The target is the CH-rich domain of Upf1, the ATP-dependent helicase NAM7 of Saccharomyces cerevisiae.

Target sequence: SPSASDNSCAYCGIDSAKCVIKCNSCKKWFCNTKNGTSSSHIVNHLVLSHHNVVSLHPDSDLGDTVLECYNCGRKNVFLLGFVSAKSEAVVVLLCRIPCAQTKNANWDTDQWQPLIEDRQLLSWVAEQPTEEEKLKARLITPSQISKLEAKWRSN

Starting nanobody, numbered sequentially along the chain: EVQLVESGGGLVQAGGSLRLSCAASGFTFGIVTMDWYRQAPGKQRVVVASIDDDGSTEYSNSVKGRFTISRDNAKNTVYLQMNSLKPEDTAVYYCAALEDIEATSQEDYYWGQGTQVTVSS

Predicted complex (target, then binder):
């Protein structure tokens, strides 16, 4: 298996494949923990940067995947959710509007749930780091986050 | 040459208090983030508290509410006030300087030599 990219969280350094998500706009990785923030690091970054397209880690359970609506291809993660396929143990990603509002025999759109809830990605999309991983991570302050995001925006 | 020198460690009874100091030299102190880390016997070095150049702070969950990090830029010194000490706080405490704001690996930090804190029951 390839070791293709630096996948460590740009805020805190956590690098577990199941915990980190790539922002496709800036190519930086962020974990799904709220350590030092009110939103998980990936959600915090997306909000501050106004970015909204993400990819999963190649070694994650779902593989190297850009999160997008199955029906229309929309990639804005803040507008995406999922439904379960009725005949299989799989999930289908659909944007809230219009695709989750369009009736379809293959899935029950009344069961749609957003991918981002409680200011973090759902745990099956990106896991929470273990307590041991958090103890090894940098303890970033809100001021440092603001300075990093500003620095990245100006280059 | 960057130097970080910790002091103020010692033996203290559970429930007691200690104040650690870290004197810094060899860099522009007022623009650098300063951290305290600790390493218990047989364990990895872990973060305790962080203070940015503008005074913003953050703490690990294990010490939040009991420890306070502060800095005195006129004296190039960072402090850790440790209250309500518990035996599990026993460790060598290290001062660290994070000169590069983008650094997230401990190998990129500057480190002091450490000061021993022992909390007895």
């Amino acid at each position: 298996s390839p070791s293709a990219s630096d996948n460590s969280c740009a805020y805190c350094g956590i690098d577990s494949a199941k915990c980190v998500i790539k922002c496709n706009s800036c190519k930086k990785w962020f974990c799904n923990t709220k350590n030092g923030t009110s939103s998980s690091h990936i959600v915090n970054h997306l909000v501050l940067s106004h970015h909204n397209v993400v990819s999963l880690h190649p070694d994650s359970d779902l593989g190297d995947t850009v999160l997008e609506c199955y029906n229309c291809g929309r990639k804005n993660v803040f507008l995406l959710g999922f439904v379960s396929a009725k005949s299989e143990a799989v999930v289908v990603l659909l944007c809230r509007i219009p695709c989750a509002q369009t009736k379809n025999a293959n899935w029950d759109t009344d069961q749609w749930q957003p991918l981002i809830e409680d200011r973090q990605l759902l745990s099956w999309v990106a896991e929470q780091p273990t307590e041991e991983e958090k103890l090894k991570a940098r303890l970033i302050t809100p001021s440092q986050i603001s300075k990093l995001e500003a620095k990245w925006r100006s280059n | 040459e960057v130097q970080l020198v910790e002091s103020g460690g010692g033996l203290v009874q559970a429930g007691g208090s200690l104040r650690l100091s870290c004197a810094a030299s060899g860099f522009t102190f007022g623009i650098v983030t300063m951290d305290w880390y600790r390493q218990a016997p047989g364990k990895q070095r872990v973060v305790v508290a962080s203070i940015d150049d503008d005074g913003s702070t953050e703490y690990s969950n294990s010490v939040k509410g009991r420890f306070t990090i502060s800095r005195d830029n006129a004296k190039n010194t960072v402090y850790l006030q440790m209250n309500s000490l518990k035996p599990e706080d026993t460790a060598v405490y290290y001062c660290a300087a994070l000169e590069d704001i983008e650094a997230t690996s401990q190998e990129d930090y500057y480190w002091g030599q450490g000061t021993q804190v022992t909390v007895s029951s």

All structures and binding changes described here are computational predictions, not experimental observations.

## Round 1: Positions 58, 101 and 103

The binder took three mutations: E to D at position 58 in CDR2, and I to L at 101 and A to G at 103 in CDR3. E58 had rested on target G36 and T141, and I101 on K147 and L148, while I101 and A103 made backbone hydrogen bonds to target R138.

Predicted binding was far weaker than for the starting design, which remained the current lead. No reliable pose emerged. The mutations may have unsettled CDR3, but their effects could not be separated.

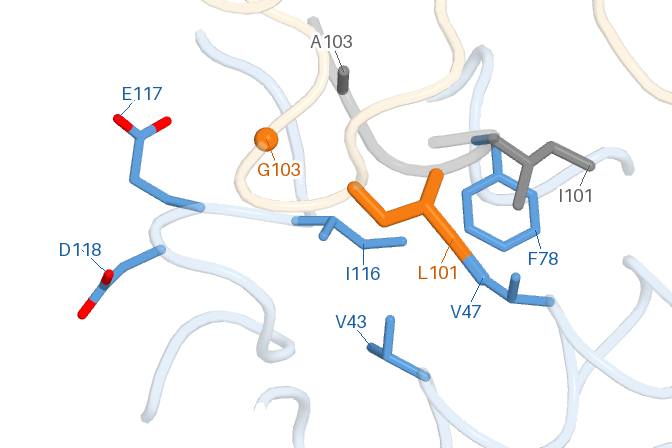
I to L at 101 and A to G at 103, with the old binder overlaid on the new pose, old side chains gray, new ones orange, and target residues including V43, V47 and F78 blue. Dashes in these pictures mark polar contacts in a single prediction; the description keeps to bonds found in a majority of the models.

## Round 2: Position 98

L to Y at position 98 replaced a CDR3 leucine that lay against target R138. The variant probably ranked lower and was set aside. Tyrosine kept that contact and added a hydrogen bond to target Q144, while binder Q44 lost its hydrogen bond to target K136. Since CDR2 also gained contacts, the interface offered no clear explanation.

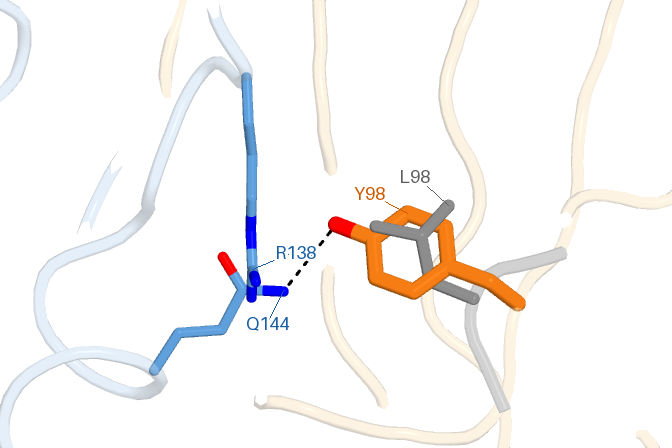
L to Y at position 98, with target R138 and Q144.

## Round 3: Positions 53, 54 and 59

CDR2 received D to E at position 53, D to S at 54 and Y to D at 59. D53 had formed a salt bridge with target K147, D54 had hydrogen-bonded to S143, and Y59 had only grazed L139.

The combination came out behind in the prediction. E53 kept the salt bridge and D59 stayed peripheral, but S54 scarcely reached target S143, and binder D52 also lost its hydrogen bond there. A looser polar network was a plausible cause, though no single mutation could be blamed.

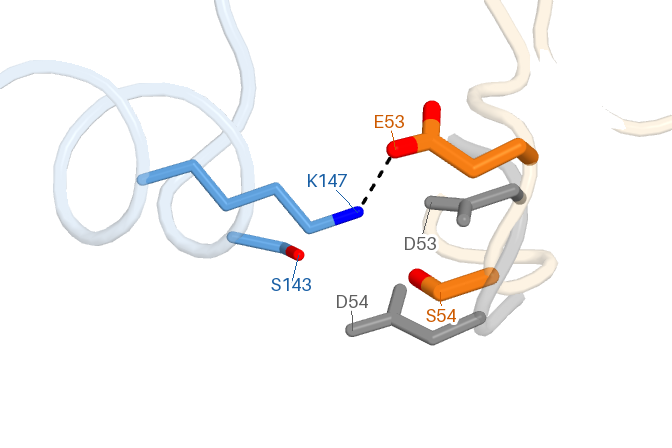
D to E at 53 and D to S at 54, with target S143 and K147.

## Round 4: Position 102

In CDR3, E to I at position 102 replaced a glutamate that touched target L148, paired with K151 and hydrogen-bonded to W152. This was predicted to diminish binding greatly, and the binder could no longer be placed with confidence. Isoleucine offers neither charge nor side-chain hydrogen bonding, which this end of the target helix presumably favors.

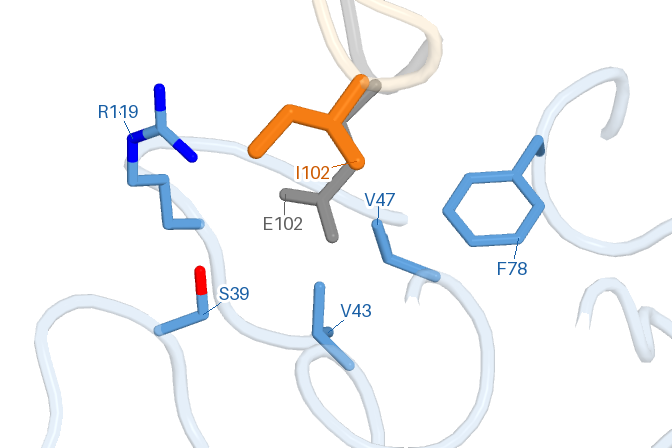
E to I at position 102, with the old binder overlaid on the new pose and target residues including V43, F78 and R119.

## Round 5: Position 56

S to H at position 56 enlarged a CDR2 residue that only brushed target T141 and S143. Predicted binding was essentially unchanged, so serine stayed. Histidine leaned on S143 and hydrogen-bonded to it, perhaps gaining little over the water it would displace.

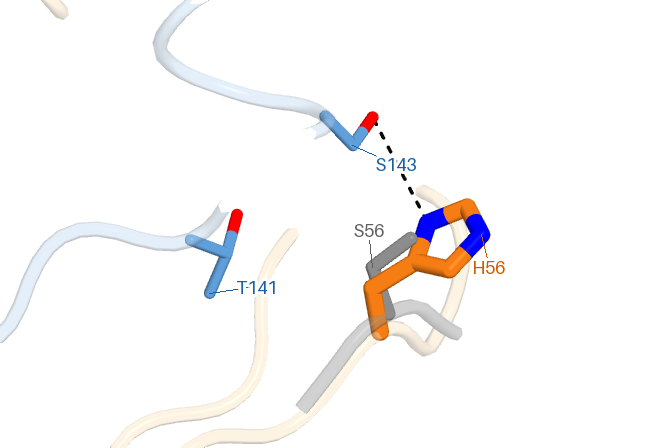
S to H at position 56, with target T141 and S143.

## Round 6: Position 105

S to R at position 105 altered a CDR3 residue with no persistent target contact. The variant was predicted to bind more tightly and became the current lead. Arginine reached S5 near the target's N terminus, a modest addition that may have contributed to the gain.

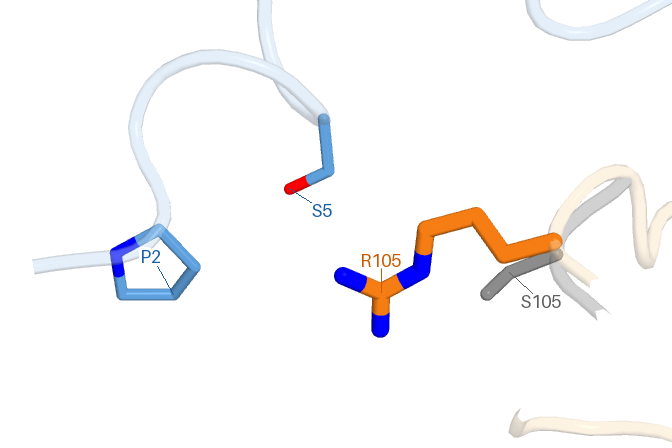
S to R at position 105, with target P2 and S5.

## Round 7: Position 53

D to Y at position 53 put an aromatic ring where the binder's aspartate had paired with target K147. The design ranked far below the current lead and had no dependable pose. Loss of the negative charge, the added bulk, or both could have been responsible.

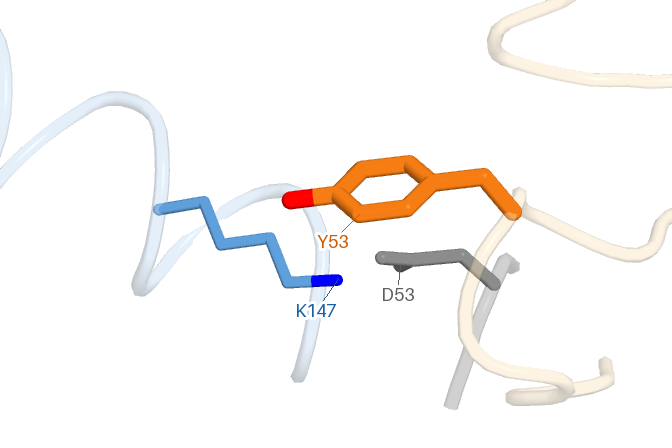
D to Y at position 53, with target K147.

## Round 8: Positions 32, 58 and 98

This round combined V to A at position 32, E to R at 58 and L to Y at 98. In the current lead, V32 of CDR1 had no lasting target contact, E58 lay against target L139 and T141, and L98 against R138.

The trio came out ahead in the prediction and was carried forward. A32 stayed out of contact. R58 stretched across target G36, L139 and T141 and hydrogen-bonded to the I140 backbone, while Y98 hydrogen-bonded to R138 and Q144. Tyrosine alone had probably been unfavorable, so R58 was a tempting explanation, but this round did not isolate it.

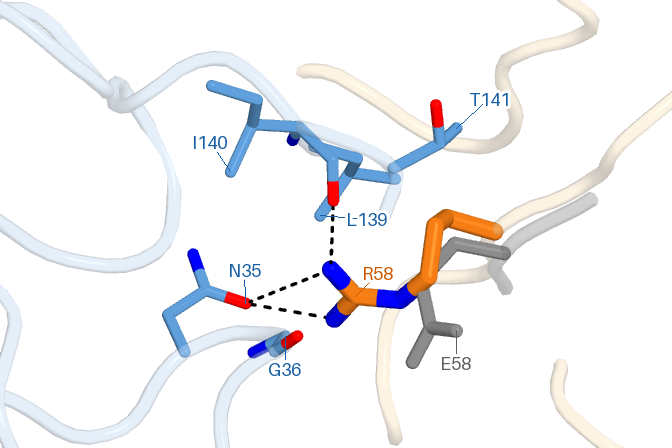
E to R at position 58, with target N35, G36, L139, I140 and T141.

## Round 9: Position 54

D to G at position 54 removed a CDR2 side chain that hydrogen-bonded to target S143 and formed a salt bridge with K147. Predicted binding was probably weaker, and the aspartate was kept. Glycine made no stable contact, and a new salt bridge from binder R105 to target D6 apparently did not compensate.

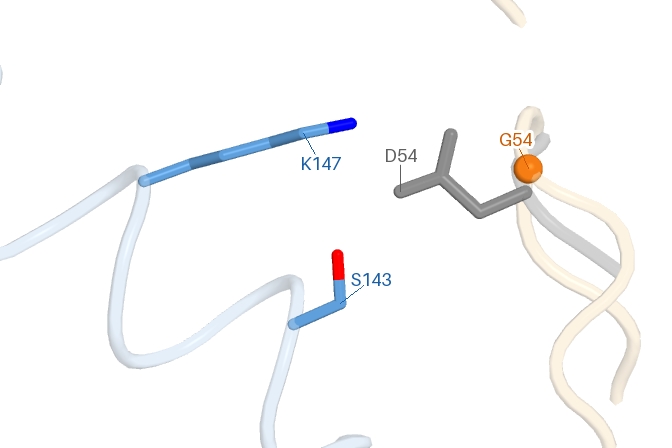
D to G at position 54, with target S143 and K147.

## Round 10: Position 31

I to D at position 31 introduced a charge at a CDR1 site with no regular target partner. The variant ranked about level with the current lead and was not adopted. Aspartate also stayed clear of the target, which likely explained the indifference.

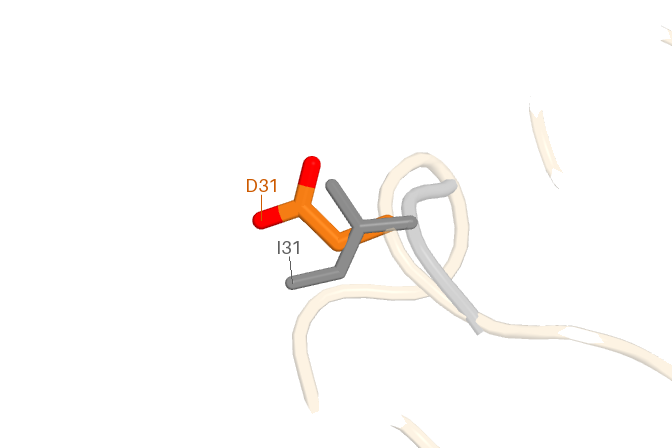
I to D at position 31, with no target residue near enough to draw.

## Round 11: Position 105

R to S at position 105 restored the original serine in place of an arginine that now only skimmed target S5. The reversion was predicted to boost binding, and this design became the current lead. Serine made no sustained contact, so the contacts did not explain the gain. Arginine's earlier advantage seemingly depended on the surrounding sequence.

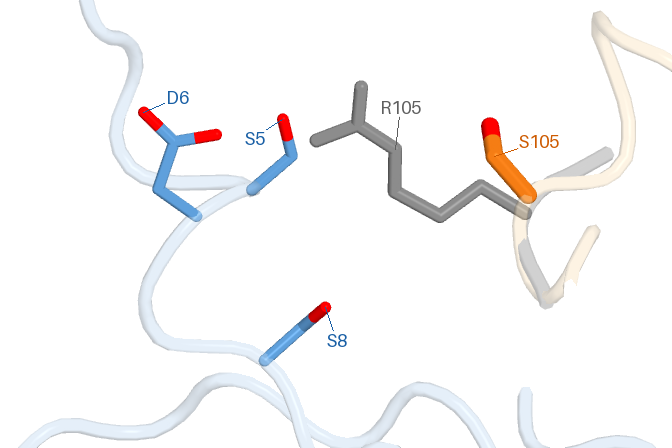
R to S at position 105, with target S5, D6 and S8.

## Round 12: Position 58

R to L at position 58 replaced an arginine that covered target G36 and L139 through T141, and hydrogen-bonded to N35 and the I140 backbone. The variant was predicted to bind more weakly. Leucine still lay along L139 through T141, but lost G36 and the hydrogen bonds. This suggested that arginine's reach and polar tip mattered beyond the packing of its aliphatic stem.

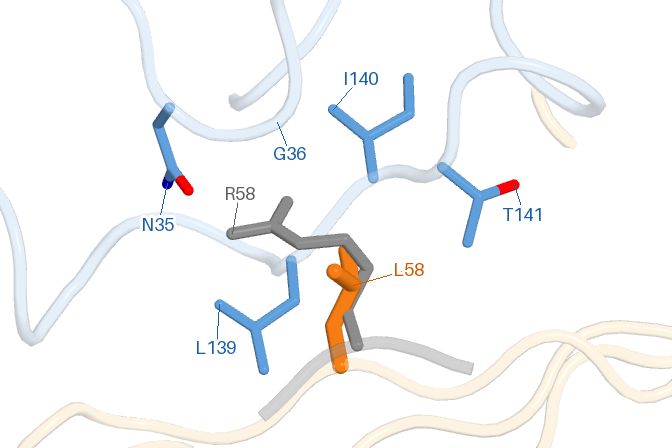
R to L at position 58, with target N35, G36, L139, I140 and T141.

## Round 13: Positions 58, 101 and 106

R to Q at position 58 came with I to Q at 101 and Q to Y at 106. R58 had linked the target loops around N35 and I140, I101 had engaged R138, K147 and L148, and Q106 in CDR3 had hardly reached K136.

The design fell far behind in the prediction, with no trustworthy pose. Shortening residue 58 and making residue 101 polar could each have hurt, but the mutations' shares were unresolved.

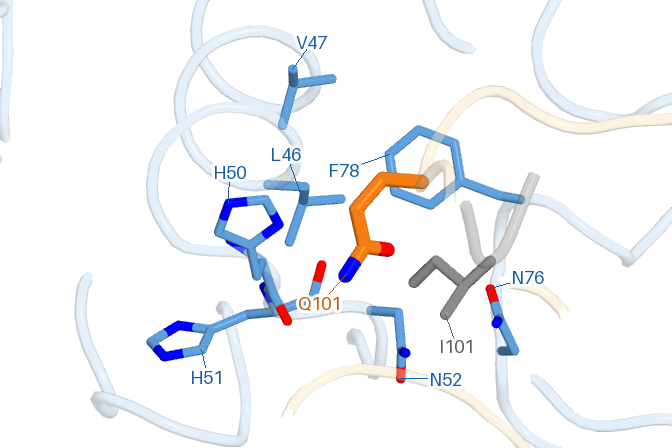
I to Q at position 101, with the old binder overlaid on the new pose and target residues including L46, H50 and F78.

## Round 14: Position 98

Y to N at position 98 shortened the CDR3 side chain that hydrogen-bonded to target R138 and Q144. This design ranked lower. Asparagine only just reached R138, and binder A103 lost its backbone hydrogen bond to that residue. Although polar, asparagine was probably too short to span the gap.

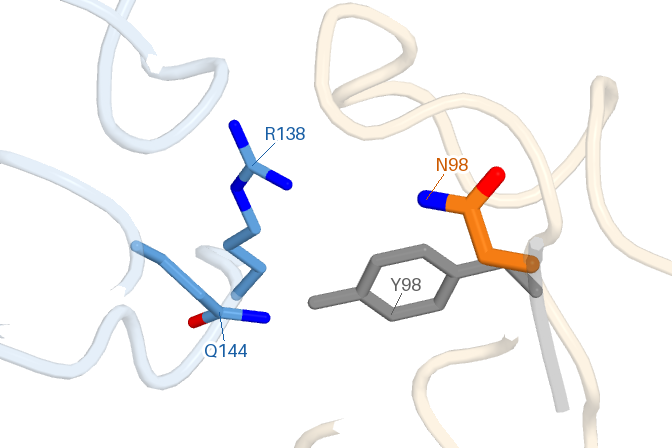
Y to N at position 98, with target R138 and Q144.

## Round 15: Position 52

D to Q at position 52 changed a CDR2 aspartate that nestled against target T141 and Q144 and hydrogen-bonded to T141. Predicted binding was much weaker. Glutamine kept those contacts and even added a hydrogen bond to S143, but binder D54 lost its salt bridge with target K147. A longer, neutral residue may have disturbed the acidic cluster, though the contacts hardly accounted for so large a drop.

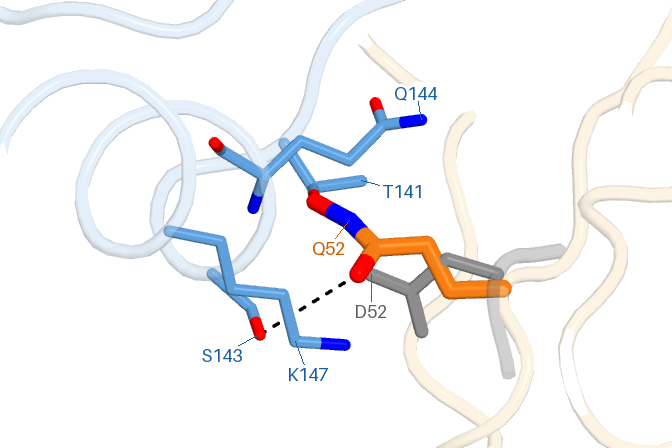
D to Q at position 52, with target T141, S143, Q144 and K147.

## Round 16: Position 54

D to E at position 54 lengthened the binder residue that engaged target S143 and K147. The mutation was predicted to diminish binding. Glutamate preserved the hydrogen bond and salt bridge, but binder S56 lost its packing against target T141, and R58 against G36. Accommodating the extra methylene may have shifted the rest of CDR2.

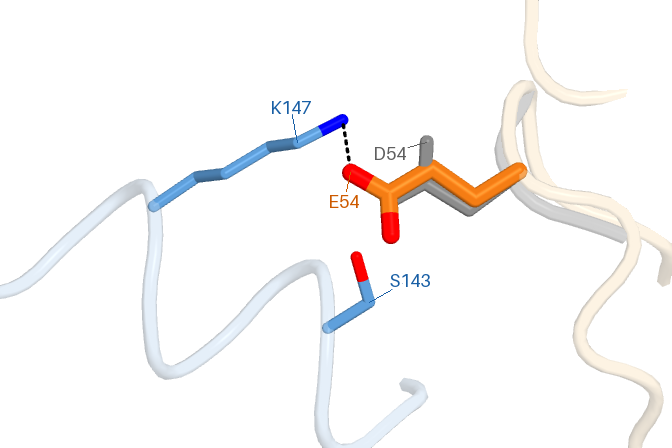
D to E at position 54, with target S143 and K147.

## What the target wants from a binder

The best design came from round 11 and was predicted to bind far more tightly than the start. It carried V to A at position 32, E to R at 58 and L to Y at 98.

Final sequence: EVQLVESGGGLVQAGGSLRLSCAASGFTFGIATMDWYRQAPGKQRVVVASIDDDGSTRYSNSVKGRFTISRDNAKNTVYLQMNSLKPEDTAVYYCAAYEDIEATSQEDYYWGQGTQVTVSS

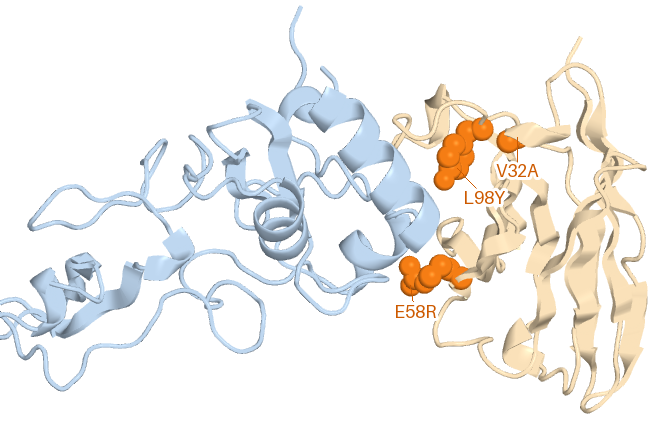
The whole final complex, with the target pale blue, the binder pale orange and side chains that differ from the start as orange spheres.

In CDR2, the predictions favor short acidic side chains at 52, 53 and 54, facing target T141, S143, Q144 and K147. At 58 they favor arginine, which can lie along the target's L139 to T141 loop while donating hydrogen bonds.

In CDR3, they favor glutamate at 102 opposite target K151, and tyrosine over asparagine at 98, although tyrosine displaced leucine only alongside A32 and R58. Binder I101 and A103, which hold target R138 through backbone hydrogen bonds, seem worth keeping, but were only mutated in combinations. Binder T33, T104 and framework residues Q44, V46 and V47 completed the modelled interface and were never varied.

The predictions argue against neutralizing or lengthening the CDR2 aspartates, and against purely hydrophobic residues at 58 or 102. The mutations at 31 and 56 made little difference, and the preference at 105 reversed as the design changed, so an early gain is worth retesting in each new background.